The starting design is a 90-residue minibinder that lays two helices against peptide deformylase from Thermotogae.

Target sequence: MVGMKVIHIGNPILRNVSESVEVFDDDLRAFVKELSKTMYVEDGVGLAAPQVAVSRRIFVYDPGDGLRVVINPEILSKSDEIVKMEEGCLSIPGIYADIDRPSAVRIHYQDEYGQHHEEDLTEYPARIVQHESDHLEGVLFVDYLSASKRAMLKPKLNQIIKESTR

Starting binder: SREEKIAVAIRRELRRRRINWQIKVLKDDFNDLKNLTKQFANLEDKGSPEGKRILKKIKETIEDIAETSSDLPATQAELPEILEEEAALQ

All structures and binding changes here are computed predictions, not laboratory measurements.

On the binder's first helix, L14, R15 and R18 gather around target D43, R17 reaches the loop holding target D62 and G64, and W21 lies against a target helix near Y40. Binder D29 and the second helix add salt bridges to target D26, K33 and K37. Each trial mutates the parent sequence, meaning the best binder so far.

## Trial 1: L14F

Assume L14F is introduced. Is binding predicted to drop? No, it is predicted to rise. Leucine at this first-helix position touches only target D43, while phenylalanine also reaches V45. The larger ring probably covers more of the loop's nonpolar surface. L14F is carried forward.

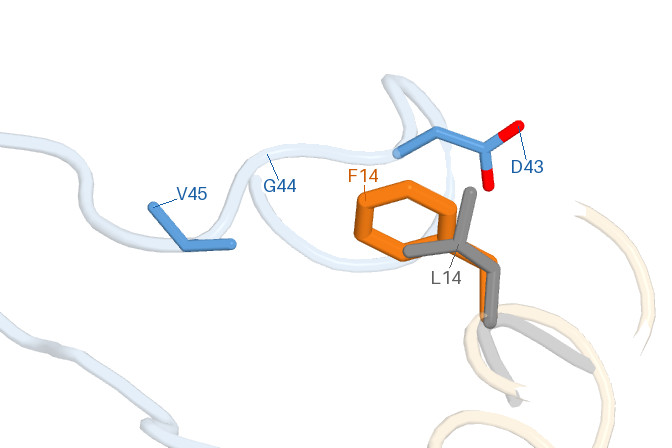
L14F beside target D43, G44 and V45, with the old side chain gray, the new one orange and target residues blue. Throughout, dashed lines are the polar contacts of just the one model drawn; some don't hold up in repeat predictions, and the text doesn't count them.

## Trial 2: F14R and R17Q

After F14R and R17Q, does predicted binding go down? Yes, it does. R14 hydrogen-bonds to the backbone of target D43 but loses V45. Q17 hydrogen-bonds to target D62 but loses Y40. The new polar bonds seem not to repay the lost packing, though neither mutation is isolated. The parent sequence stays.

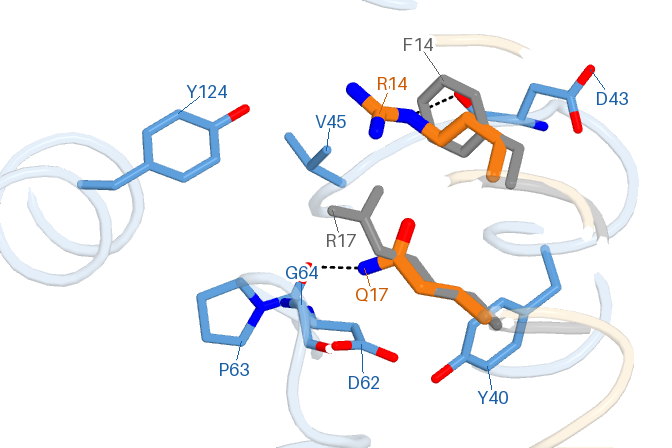
F14R and R17Q among target Y40, D43, V45, D62 and G64.

## Trial 3: R17L and R18V

Is the binder improved by R17L with R18V? It appears not; predicted binding worsens greatly. In the parent sequence, R17 rests on target Y40, D62 and G64, while R18 forms a salt bridge with target D43 and hydrogen-bonds to the backbone of Y40 and V41. Shorter, nonpolar side chains cannot supply those bonds, which may explain the loss. The variant has no reliable placement and is dropped.

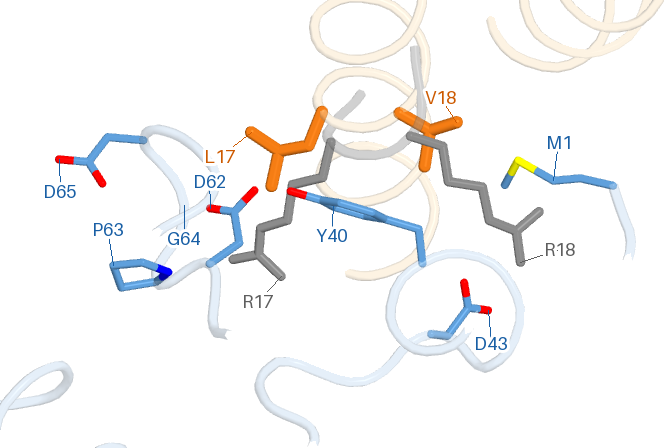
R17L and R18V overlaid on the parent's pose, near target M1, Y40, D43 and D62.

## Trial 4: R15N and W21E

What are R15N and W21E likely to do to binding? They are predicted to diminish it sharply. Asparagine lacks the charge that pairs R15 with target D43, and glutamate lacks the broad ring that W21 sets against target S36, K37, Y40 and L67. Either loss could be responsible, and the variant's position on the target is uncertain. Neither mutation is kept.

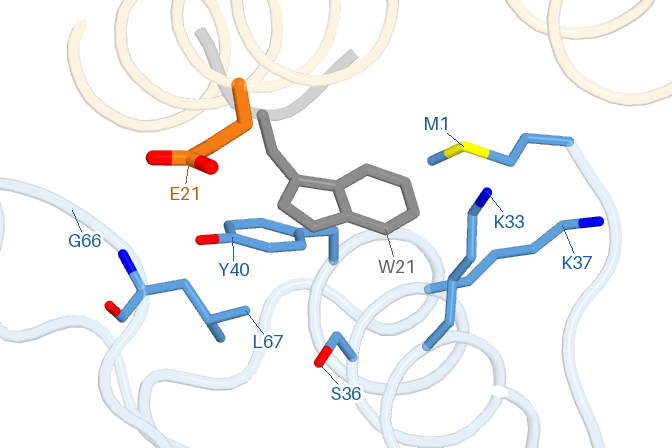
W21E overlaid on the parent's pose, near target S36, K37, Y40 and L67.

## Trial 5: N31S

What does N31S do to binding? It leaves predicted binding about the same. Neither asparagine nor serine makes lasting contact with the target from this first-helix position, so exchanging these polar residues plausibly matters little. The parent sequence keeps N31.

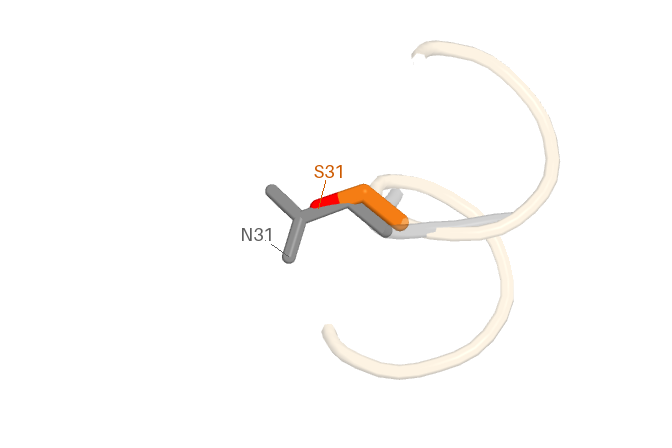
N31S, with no target residue close enough to draw.

## Trial 6: I62P and E84A

Do I62P and E84A improve binding? Yes, according to the prediction. Both lie on the second helix without stable target contact before or after, so contacts do not explain the gain. Proline can bend a helix and alanine favors helical structure, but neither mutation can be credited alone. Both are carried forward.

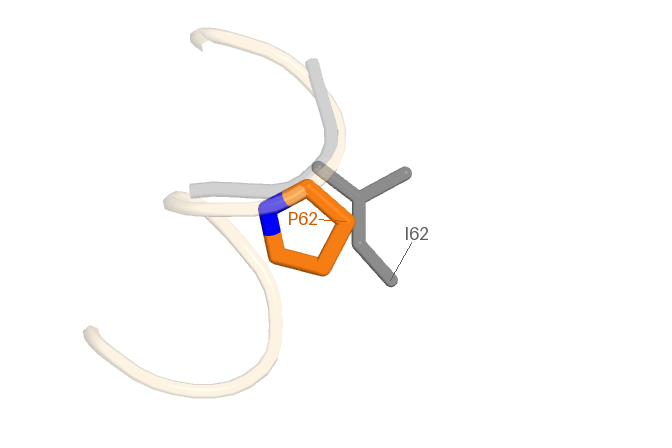
I62P, with no target residue within drawing range.

## Trial 7: E13M and D71H

Assume E13M and D71H are introduced. Is binding predicted to drop? Yes, steeply. On the first helix, M13 loses glutamate's faint contact with target G64. On the second, H71 touches target M1 as aspartate does. Elsewhere, binder R17 gains a hydrogen bond to the backbone of target G44, and binder W21 leaves target L67. This suggests a less favorable seating of the first helix. Both mutations are discarded.

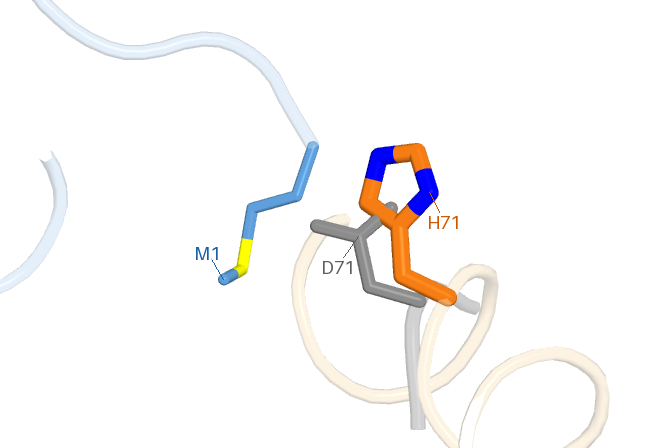
D71H beside target M1.

## Trial 8: E13N

Does binding go down after E13N? Yes, it is predicted to fall. The light touch on target G64 disappears and the binder shifts. Methionine also loses that contact, so E13 may help position the helix despite sitting at the interface's edge. E13 stays.

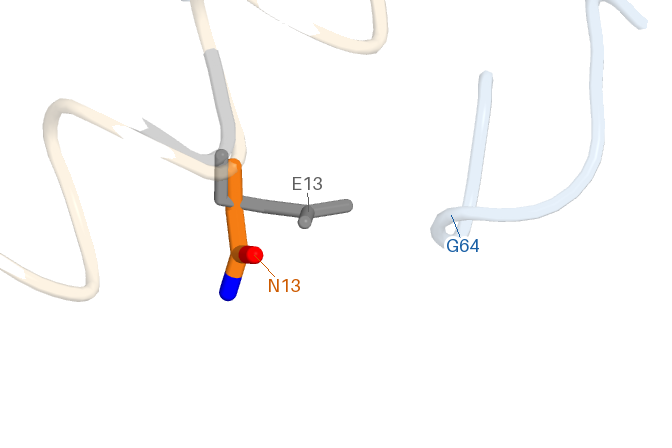
E13N near target G64.

## Trial 9: F14V

Is the binder improved by F14V? It appears not; modelled binding is far worse. Valine still meets target D43 but no longer reaches V45, and binder R17 loses its contact with target G64. Valine is probably too short here, and its branched shape also suits helices poorly. F14 is retained.

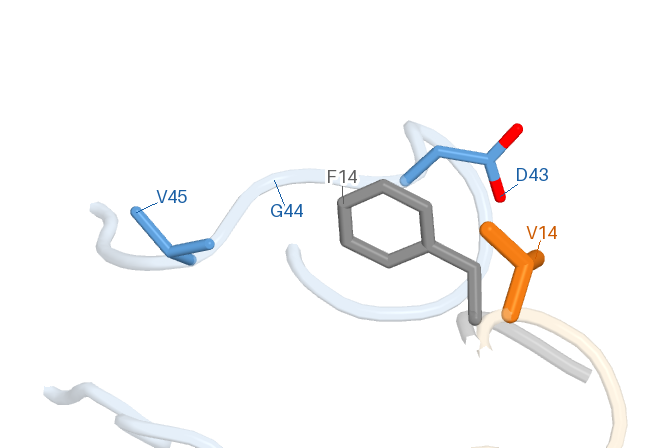
F14V beside target D43, G44 and V45.

## Trial 10: R53W and E67Q

What are R53W and E67Q likely to do to binding? They are expected to diminish it. Both remove charges from the second helix. W53 still lies against target D26 but loses arginine's salt bridge, and Q67 gives up the bridge to target K37. Binder K57 also stops packing against D26. Charge pairing appears useful here, though the two effects cannot be separated. The parent sequence stands.

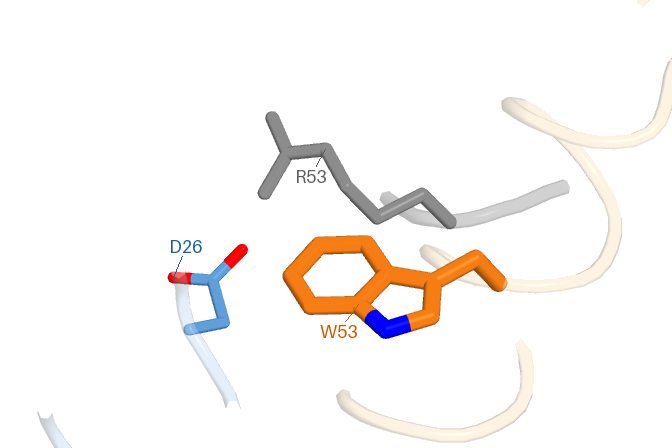
R53W beside target D26.

## Trial 11: R17S

What does R17S do to binding? It severely impairs predicted binding. The parent's arginine spans target Y40, D62 and G64 and hydrogen-bonds to the D62 backbone. Serine is presumably too short to do the same, and the variant cannot be placed with confidence. This single mutation shows that R17 matters in its own right, and arginine stays.

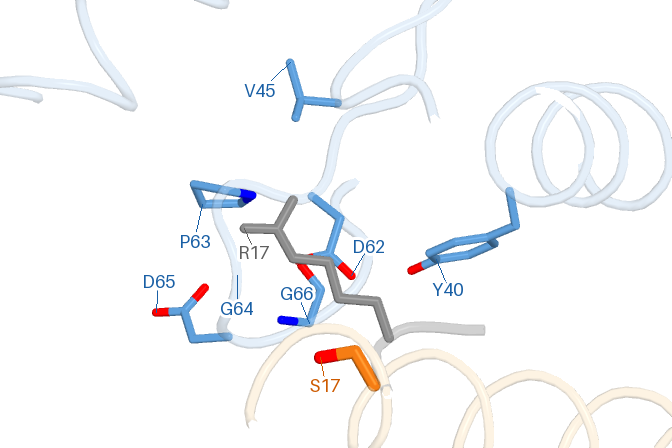
R17S near target Y40, D62, P63 and G64.

## Trial 12: F14L and T61V

Do F14L and T61V improve binding? No, they make predicted binding worse. Returning to leucine loses target V45, while position 61 on the second helix has no lasting target contact either way. Binder D71 gains a hydrogen bond to the backbone of target M1, apparently too little to compensate. Trial 1 points to F14L as the likely cause, although T61V may contribute. Neither is kept.

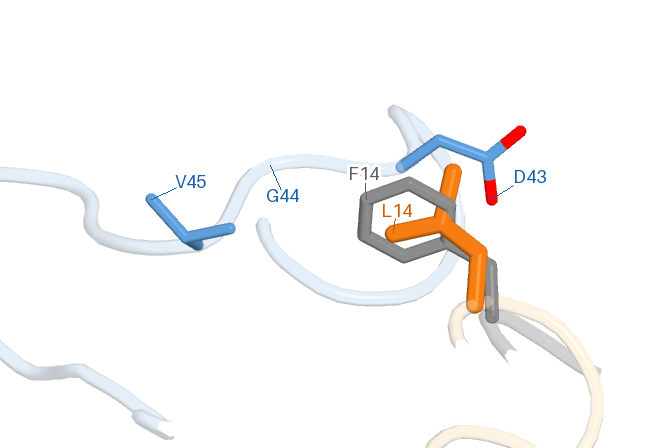
F14L beside target D43, G44 and V45.

## Trial 13: P80A

Assume P80A is introduced. Is binding predicted to drop? No, it is predicted to rise. Neither residue holds a contact with the target, so the interface offers no direct explanation. Alanine restores a backbone hydrogen-bond donor and may steady this part of the second helix. P80A joins the parent sequence.

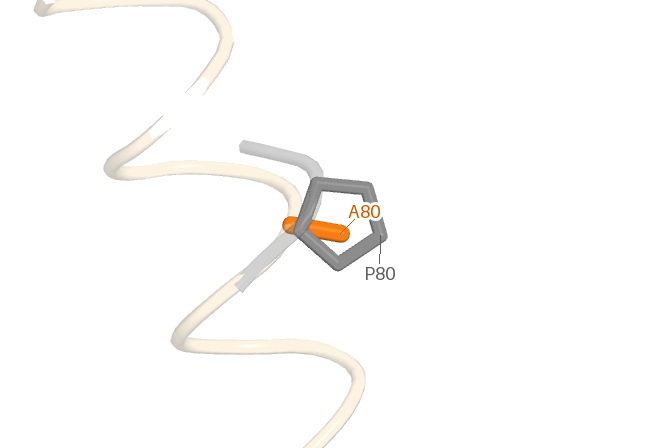
P80A, with no target residue near enough to show.

## Trial 14: D29E

After D29E, does predicted binding go down? Yes, it declines. This first-helix residue keeps its salt bridge to target K33, but binder D64 loses its own bridge to that lysine, and binder R53 stops packing against target D26. Glutamate's extra length may disturb the surrounding charge network. D29 is retained.

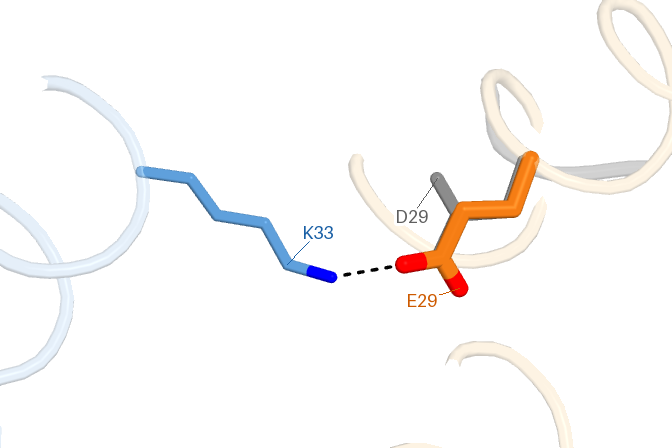
D29E beside target K33.

## Trial 15: V25H

Is the binder improved by V25H? It appears not; computed binding is much worse. Valine on the first helix only grazes target K33, whereas histidine presses against it. Binder D32 gains a salt bridge to K33, and binder D71 a hydrogen bond to the backbone of target M1. However, binder W21 loses target S36 and L67, and binder R53 loses its packing on target D26. The bulkier residue may wedge W21 out of place. V25 stays.

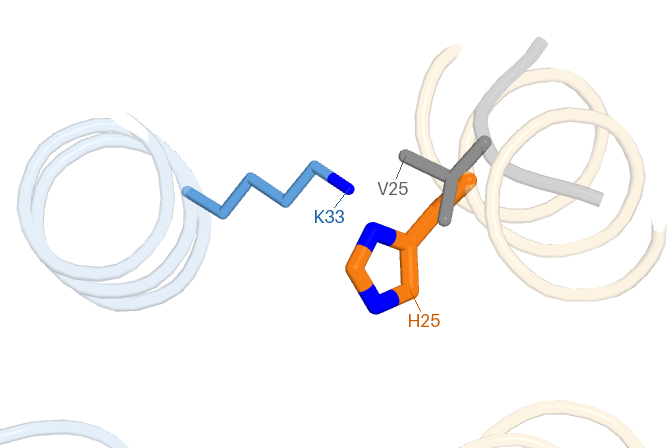
V25H beside target K33.

## What the target wants

The best design comes from trial 13 and carries L14F, I62P, P80A and E84A. It is predicted to bind far better than the starting design, with a confidently modelled interface.

Final binder: SREEKIAVAIRREFRRRRINWQIKVLKDDFNDLKNLTKQFANLEDKGSPEGKRILKKIKETPEDIAETSSDLPATQAELAEILAEEAALQ

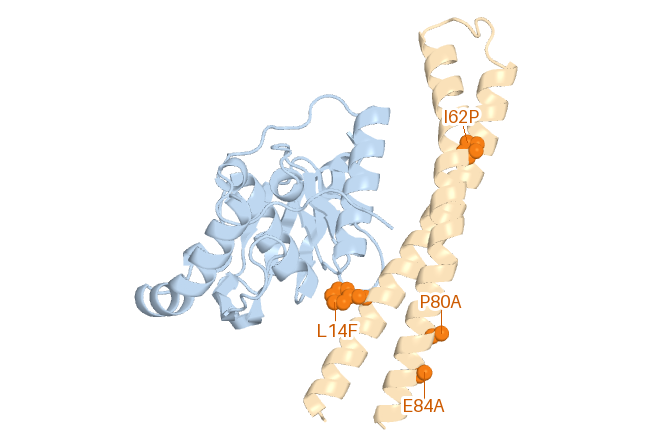
The final complex, with the target pale blue, the binder pale orange and side chains that differ from the start as orange spheres.

The predictions favor a first helix with an aromatic ring at position 14 to reach target V45, and a long arginine at 17 to span target Y40 and the D62 loop. They also favor keeping binder R15 and R18 against target D43, and the broad W21 against target Y40 and L67, although these three are changed only in paired mutations.

Around that core, they favor complementary charges: binder D29 and D64 for target K33, binder E67 for target K37, and binder R53 and K57 for target D26. Second-helix mutations without target contact can also help, for reasons that remain uncertain.

The predictions argue against shortening binder residues 14 or 17, replacing E13, lengthening D29 or crowding position 25, even when a mutation adds new polar bonds.